The target is an FeS cluster biogenesis domain-containing protein from bacteria.

Target sequence (residues named without a prefix): MFTLSEAAAAQIKNSAKQSQSEGLPLRIAAKKNVDGSFHYGVGFEDKTKEEDLAFKSHDITILIAPQSIELLNGTEMDFVKMDDGEERFIFKNPNDPSYTAEDNKSEHNL

Starting antibody Fv (heavy chain H: and light chain L:, each numbered sequentially): VH: QITLKESGPTLVKPTQTLTLTCTFSGFSVSQLIGPDSWIRQPPGKALEWLALIDDNDSKLNNPSLKSRLTVTKDTSKNQVVLTMTNMDPVDTATYYCARDKYLSAFEYWGQGTLVTVSS VL: DIQMTQSPSSLSTSVGDRVTITCRASQGVLSWFAWYQQKPGKAPKLLIYEASDLESGVASRFSGSGSGTDFTFTISSLQPEDVATYFCQQSYDGLYTFGQGTKLEIK

A model of the two together, with the target as the first chain:
């Protein structure tokens, strides 16, 4: 299951105000690259598809296309202050090899 | 609206290193997080994707060129920088930066900058 | 890497005609597929993403279909402003590969 932290939800709502996107669904995409690394795409979108996984987290409508669902399973999207002092979104994703803070099963067939 | 602009030299000699900067301004409705890419197009030829970088400094280079390419991102300046070593006349192309849409396509492109490599 | 073969390489037809351009990927790419329009001296413009989704602000006469290896781009009724080169693109493996293009002209 994909979730937003409270911090991420607050920052997403702030970003929606800045981009005049208040009330729009948030689309989340994940892809596993040829070298095994993950990349993520997140943005506001007004288009929904019948095959999307759709649900709410902190009053934000989340859309995930079928090809990203398993890659994002168990992920929490968070907004944190990094060691360099910058704040950014991170993905606590047990399927992503670059993430080691949560010890879930190490094998995922994606 | 988001705007991308490439800047850098337009003439480079063989063996020199090319450095191009992409500067982003504005906001995109369709993308809060996503990678930015460099793509080139030799005159009269197909587009060739070069490299991408995201806000968490995660990178991917075209394997055919990977030892020649370095991509960096400075979020405080809204800039992505491409460095390409050992330039050759076959590298003459229009170089674009582009912003990804949900990992499937390039929604926003810069106007492009023609880089000519000749003696 | 994944190669894109686009057909035809050029096409000349009349205003109001239906235009069809095809692309074949050398292996399956699911729906990680896009179509672009490029006019001389300009950057590409995204028309279709995820094989069939129309980009915001793009005219409804443009459409895309297909999945896997075979993809089709259609202009239902050609307009004078549609003179351009059209490219396909895949992104399935995290590497982006473009077709060689189809130059579209009006008779």

All structures and outcomes here are computed predictions, and none reflects a measured affinity.

## Variant 1

Problem: With the starting design as the baseline, what does H:Asn56Tyr in CDR-H2 do?

Solution: It scores below the baseline and is dropped. The asparagine hydrogen-bonds to the backbone of target Phe89, while the tyrosine gives up that bond to lie against Tyr40, Phe89, Ile90 and Phe91. Here the added nonpolar contact apparently does not repay the loss.

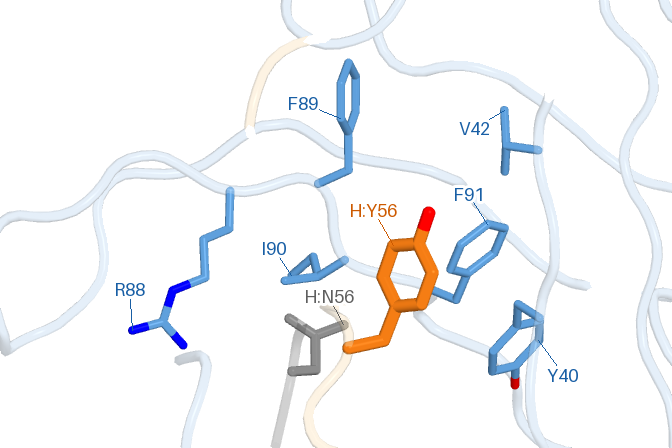
H:Asn56Tyr, with the old side chain gray, the new one orange, and target residues including Tyr40, Phe89 and Phe91 blue. Dashes in these pictures mark polar contacts in a single prediction; some don't hold up in repeat predictions, and the text doesn't count them.

## Variant 2

Problem: How do H:Asp55Gly in CDR-H2, L:Trp32Leu in CDR-L1 and L:Ser91Lys in CDR-L3 fare together?

Solution: They score far below the baseline, which stands. L:Trp32 rests against target Lys31 and Gln67, whereas leucine only grazes Lys31. The backbone hydrogen bonds from L:Ser91 and H:Leu103 to Lys31 also disappear, while H:55 stays marginal. A looser hold on Lys31 is a plausible cause, though no swap is isolated.

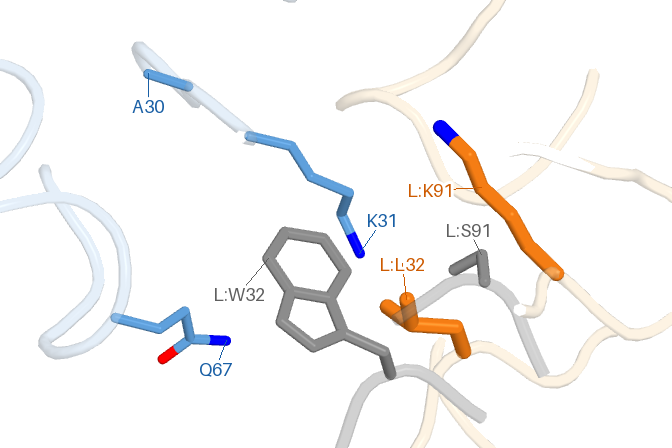
L:Trp32Leu and L:Ser91Lys beside target Ala30, Lys31 and Gln67.

## Variant 3

Problem: What follows from combining H:Asp55Glu with H:Leu103Val in CDR-H3 and L:Gly94Asn in CDR-L3?

Solution: The variant scores below the baseline and is set aside. The shorter valine loses leucine's reach to target Ala30 and Gly41, and L:Tyr49 loses its hydrogen bond to Glu45. These losses may outweigh the closer fit of L:Asn94 against Lys31 and Asn33. Either acid at H:55 merely brushes Arg88.

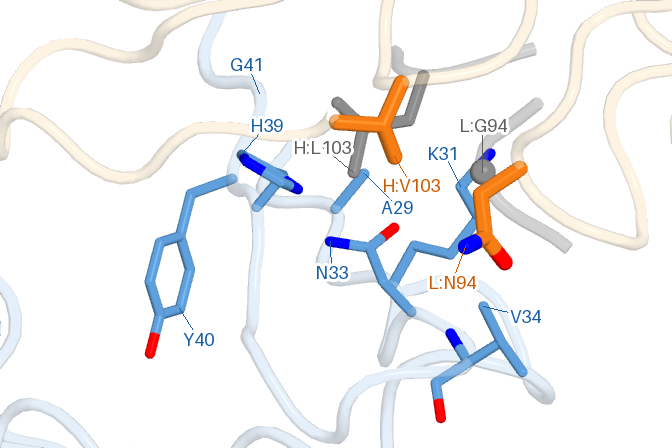
H:Leu103Val and L:Gly94Asn among target Ala29, Lys31, Asn33, His39 and Gly41.

## Variant 4

Problem: How does L:Asp93Tyr in CDR-L3 compare with the baseline?

Solution: It scores above the baseline and replaces it. Local contacts do not explain this, since the aspartate's backbone bond to target Val34 goes and the tyrosine finds no lasting partner. The benefit may lie in CDR-H2, where H:Asp54 now meets Tyr40, and H:Asp55 pairs with the Tyr40 backbone and touches Gly41.

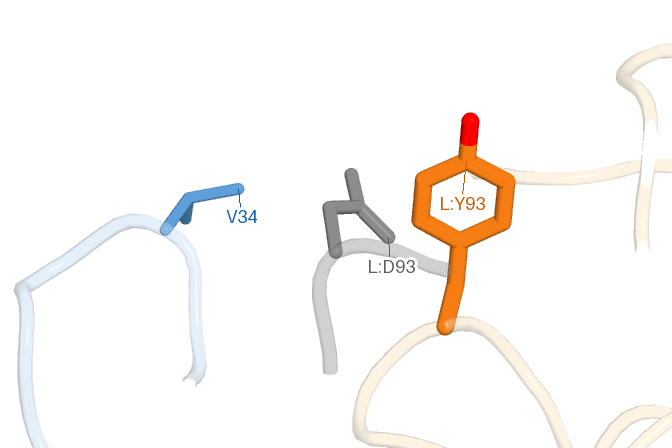
L:Asp93Tyr beside target Val34.

## Variant 5

Problem: With L:Tyr93 in place, what does H:Asn56Tyr do?

Solution: The swap scores below the baseline and is not kept. Here the asparagine sits against target Tyr40 and Phe91 and hydrogen-bonds with Arg88 and Phe91. Tyrosine instead leans on Arg88 and bonds to the Phe89 backbone, while H:Asp54 loses its hold on Tyr40. The larger ring seems to unsettle this arrangement of the loop.

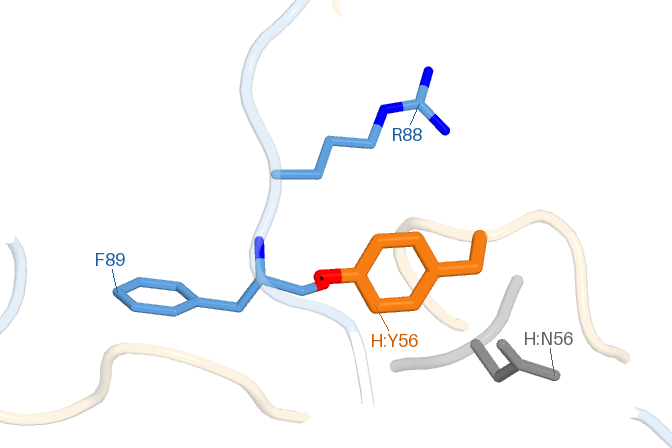
H:Asn56Tyr near target Arg88 and Phe89, with the old binder laid onto the new pose.

## Variant 6

Problem: What is the effect of H:Val29Ser in CDR-H1?

Solution: It scores far below the baseline, so valine stays. Valine has no stable target contact, and serine only skims Ser19 and Ser21, but the pose shifts. CDR-H1 gains backbone bonds to Val42 and Phe44, while H:Asp54 leaves Tyr40 and H:Pro35 leaves Gly41. The cost is probably indirect, arising from that rearrangement.

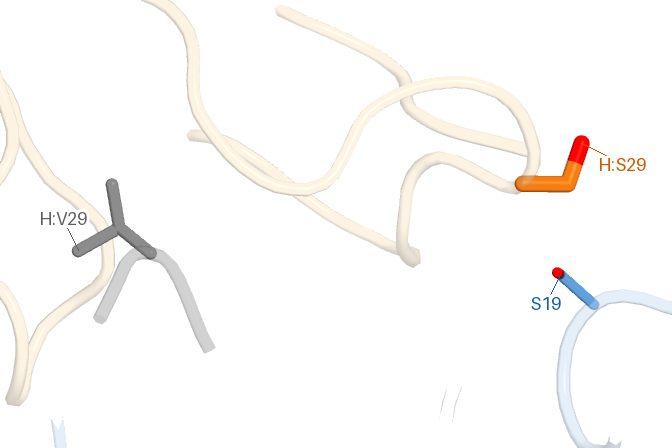
H:Val29Ser near target Ser19, with the old binder laid onto the new pose.

## Variant 7

Problem: What happens when H:Val29Ser and H:Asn56Tyr accompany the reversal L:Tyr93Asp?

Solution: The combination scores above the baseline, and all three swaps carry forward. In a shifted pose, H:Leu32 and H:Ile33 pair with the backbone of target Val42, and L:Asp93 regains its backbone bond to Val34. H:Tyr56 lies against Arg88 and Phe89 and bonds to the Phe89 backbone.

This design differs from variant 1 only by H:Ser29, so serine helps in this setting despite its cost in variant 6. It has no persistent target contact, which suggests an effect on loop shape that depends on the other residues present.

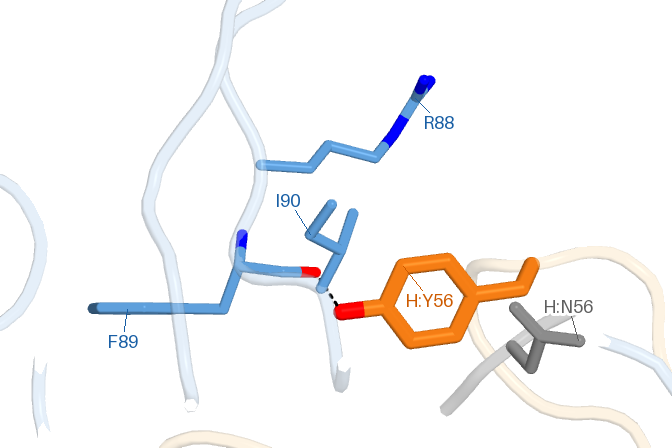
H:Asn56Tyr near target Arg88, Phe89 and Ile90, with the old binder laid onto the new pose.

## Variant 8

Problem: Where does L:Asp53Ser in CDR-L2 place the design?

Solution: It scores above the baseline and is adopted. The aspartate forms a salt bridge with target Lys49 but also sits near the negative Glu45. Neutral serine has only glancing contact with Lys47 and Lys49, and elsewhere H:Ile33 gains Tyr40. Relief from charge repulsion may be worth more than the salt bridge.

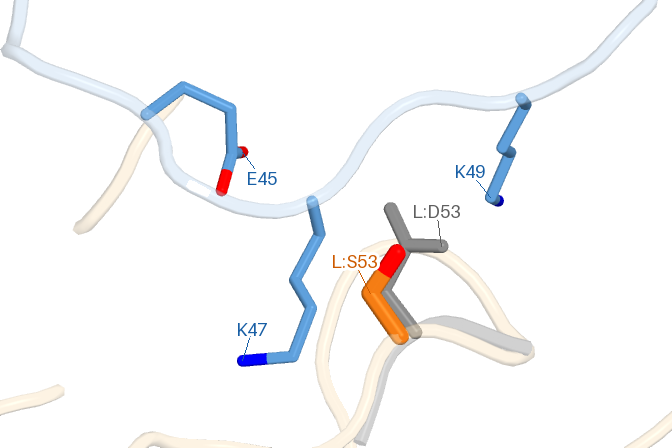
L:Asp53Ser with target Glu45, Lys47 and Lys49.

## Variant 9

Problem: What does exchanging an acid for an amide through H:Asp55Gln do?

Solution: The variant scores level with the baseline, which is retained. The backbone hydrogen bond from H:55 to target Arg88 fades to a light touch, while the L:Trp32 backbone gains a bond to Gln67. Negative charge at H:55 appears dispensable.

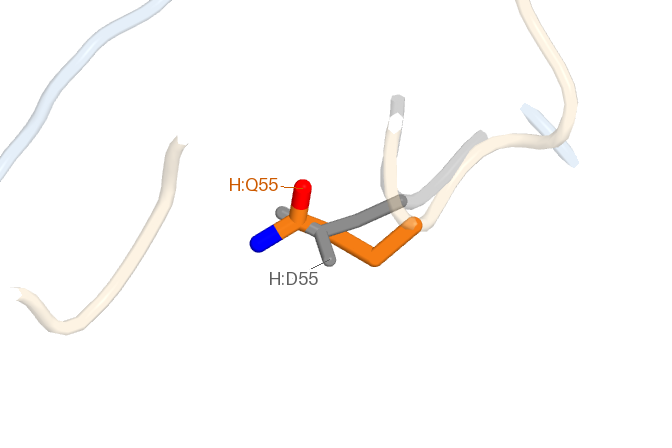
H:Asp55Gln, with no target residue close enough to be drawn.

## Variant 10

Problem: How does H:Gly34Gln in CDR-H1 fare alongside H:Asp55Glu and L:Trp32Leu?

Solution: Together they score far below the baseline and are discarded. L:Leu32 keeps target Gln67 but loses the tryptophan's contact with Ala30 and Lys31. H:Glu55 loses the bond to Arg88, and H:34 trades a faint contact with Tyr40 for faint ones along Gly41 to Gly43. The missing indole ring is a suspect, as in variant 2, but the other swaps may contribute.

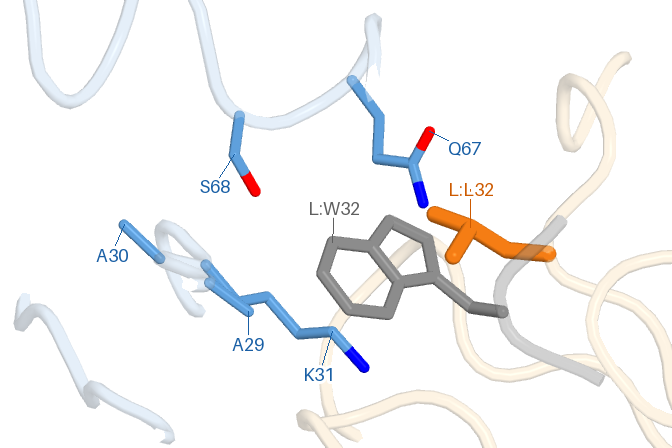
L:Trp32Leu near target Ala30, Lys31 and Gln67.

## Variant 11

Problem: What comes of H:Tyr56Phe and H:Leu103Gln with L:Glu50Tyr in CDR-L2?

Solution: This set scores far below the baseline, and none of it is kept. L:Tyr50 cannot form the glutamate's salt bridge with target Arg27. H:Phe56 touches Phe89 and Phe91 but, lacking a hydroxyl, loses the bond to the Phe89 backbone. H:Gln103 adds bonds to the Lys31 and His39 backbones while losing Tyr40 and Gly41. CDR-H1 also sheds some backbone pairing, so the cost cannot be assigned to one swap.

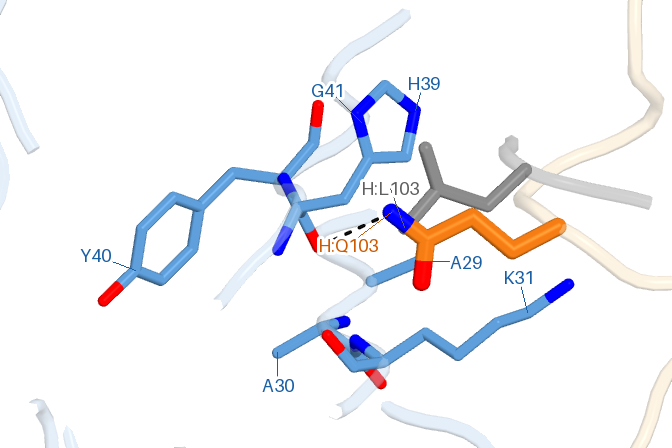
H:Leu103Gln among target Ala29 to Lys31 and His39 to Gly41.

## Variant 12

Problem: What does L:Trp32Ile do alone?

Solution: It scores far below the baseline, so tryptophan remains. Isoleucine reaches target Gln67 but no longer Ala30 or Lys31, and neighbouring L:Ser31 loses its backbone bond to Gln67. The broad indole probably spans these residues in a way that a smaller aliphatic side chain cannot, which also fits both variants carrying leucine here.

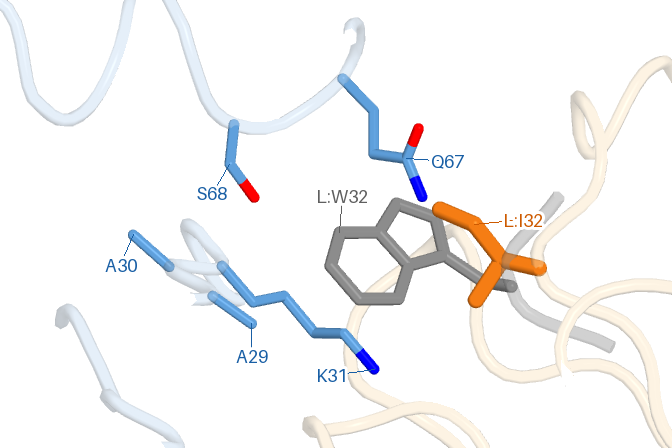
L:Trp32Ile near target Ala30, Lys31 and Gln67.

## Variant 13

Problem: How does the design respond to H:Ser30Tyr in CDR-H1?

Solution: It scores about the same as the baseline, and serine stays. Both residues pair with the backbone of target Phe44. The ring adds contact with Ser21, Leu24 and Phe44 to no evident benefit, suggesting that this position works mainly through its backbone.

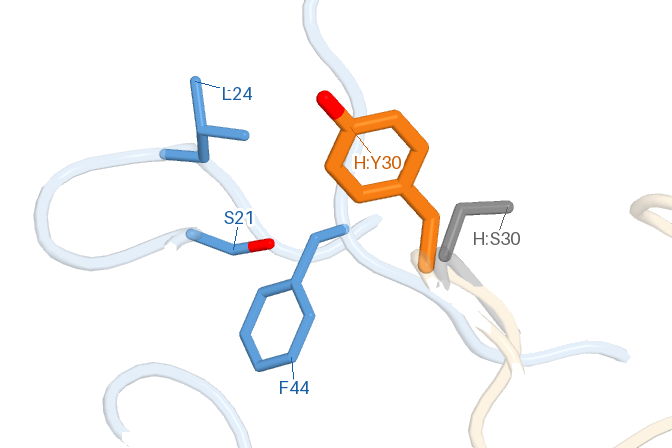
H:Ser30Tyr with target Ser21, Leu24 and Phe44.

## Variant 14

Problem: What is the joint effect of H:Gln31Leu in CDR-H1, H:Ser58Lys in CDR-H2 and H:Tyr102Phe in CDR-H3?

Solution: The variant scores on a par with the baseline and is not adopted. Where glutamine hardly meets the target, H:Leu31 nestles among the nonpolar Ile12, Leu26, Val42, Phe44 and Phe89. However, H:Ser30 and H:Leu32 lose their backbone bonds. H:Lys58 replaces a hydrogen bond to His39 with one to the Phe38 backbone, and H:Phe102 loses the bond to Phe44. Gains and losses may cancel.

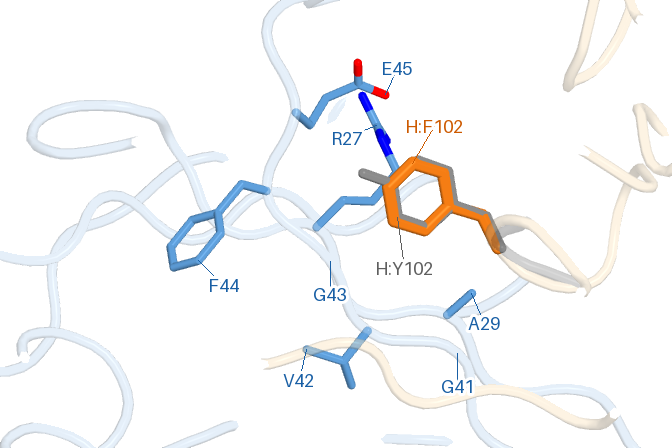
H:Tyr102Phe near target Arg27, Val42, Gly43, Phe44 and Glu45.

## Variant 15

Problem: How does H:Tyr102Phe fare by itself?

Solution: It scores even with the baseline, which keeps tyrosine. The hydrogen bond to the backbone of target Phe44 goes, but the ring still rests against Arg27, Gly43 and Glu45. The hydroxyl therefore seems to add little.

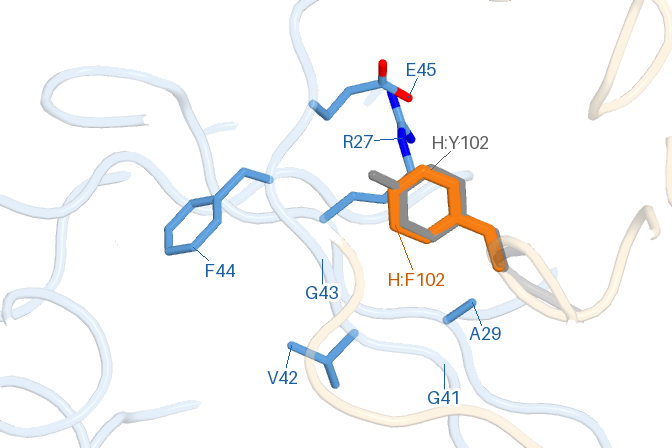
H:Tyr102Phe beside target Arg27, Gly43, Phe44 and Glu45.

## Variant 16

Problem: What results from H:Ser29Asn in CDR-H1, H:Leu52Thr in CDR-H2 and the framework swap L:Tyr49Arg?

Solution: They score far below the baseline and are dropped. L:Tyr49 lies against target Glu45 and hydrogen-bonds to it, whereas arginine makes no lasting contact despite its complementary charge. H:Tyr102 also loses Glu45. H:Asn29 stays peripheral, and H:Thr52 fits more closely against His39. Disruption around Glu45 is a reasonable explanation, though these swaps are not tested separately.

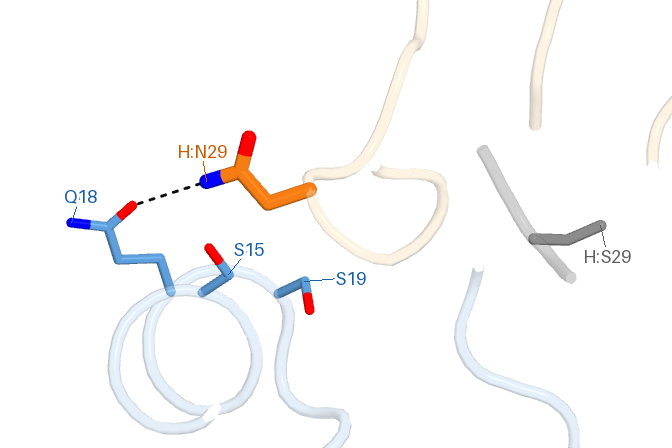
H:Ser29Asn near target Ser15, Gln18 and Ser19, with the old binder laid onto the new pose.

## What the predictions favor

The best design is variant 8, which differs from the start by H:Val29Ser, H:Asn56Tyr and L:Asp53Ser. It scores far above the start, and its interface is predicted with confidence.

Final sequence: VH: QITLKESGPTLVKPTQTLTLTCTFSGFSSSQLIGPDSWIRQPPGKALEWLALIDDYDSKLNNPSLKSRLTVTKDTSKNQVVLTMTNMDPVDTATYYCARDKYLSAFEYWGQGTLVTVSS VL: DIQMTQSPSSLSTSVGDRVTITCRASQGVLSWFAWYQQKPGKAPKLLIYEASSLESGVASRFSGSGSGTDFTFTISSLQPEDVATYFCQQSYDGLYTFGQGTKLEIK

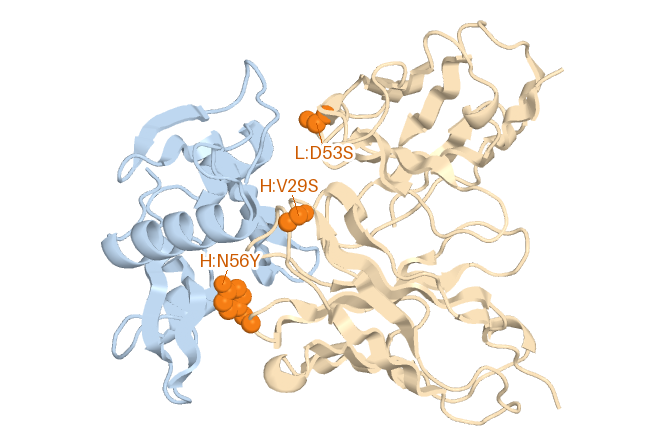
The whole final complex, with the target pale blue, the binder pale orange and side chains that differ from the start as orange spheres.

The predictions favor a binder whose CDR-H1 backbone pairs with the target strand at Val42 and Phe44, with nonpolar H:Leu32 and H:Ile33 covering the nearby hydrophobic surface. They favor serine at H:29 and tyrosine at H:56 in combination, alongside L:Asp93, whose backbone holds Val34. Either heavy-chain swap made alone scores below its baseline.

Around target Lys31, the clearest preference is for a broad aromatic tryptophan at L:32. H:Leu103 and L:Ser91 complete that patch and look worth keeping, although their replacements are tested only in groups. The same caution applies to the acid at L:50, opposite Arg27, and the tyrosine at L:49, against Glu45. Nearby, a small neutral residue suits L:53, and H:102 accepts either tyrosine or phenylalanine.

The predictions argue against a smaller aliphatic residue at L:32 and against negative charge at L:53 beside target Glu45. They also offer no clear reward for extra nonpolar contact from H:30 or H:31.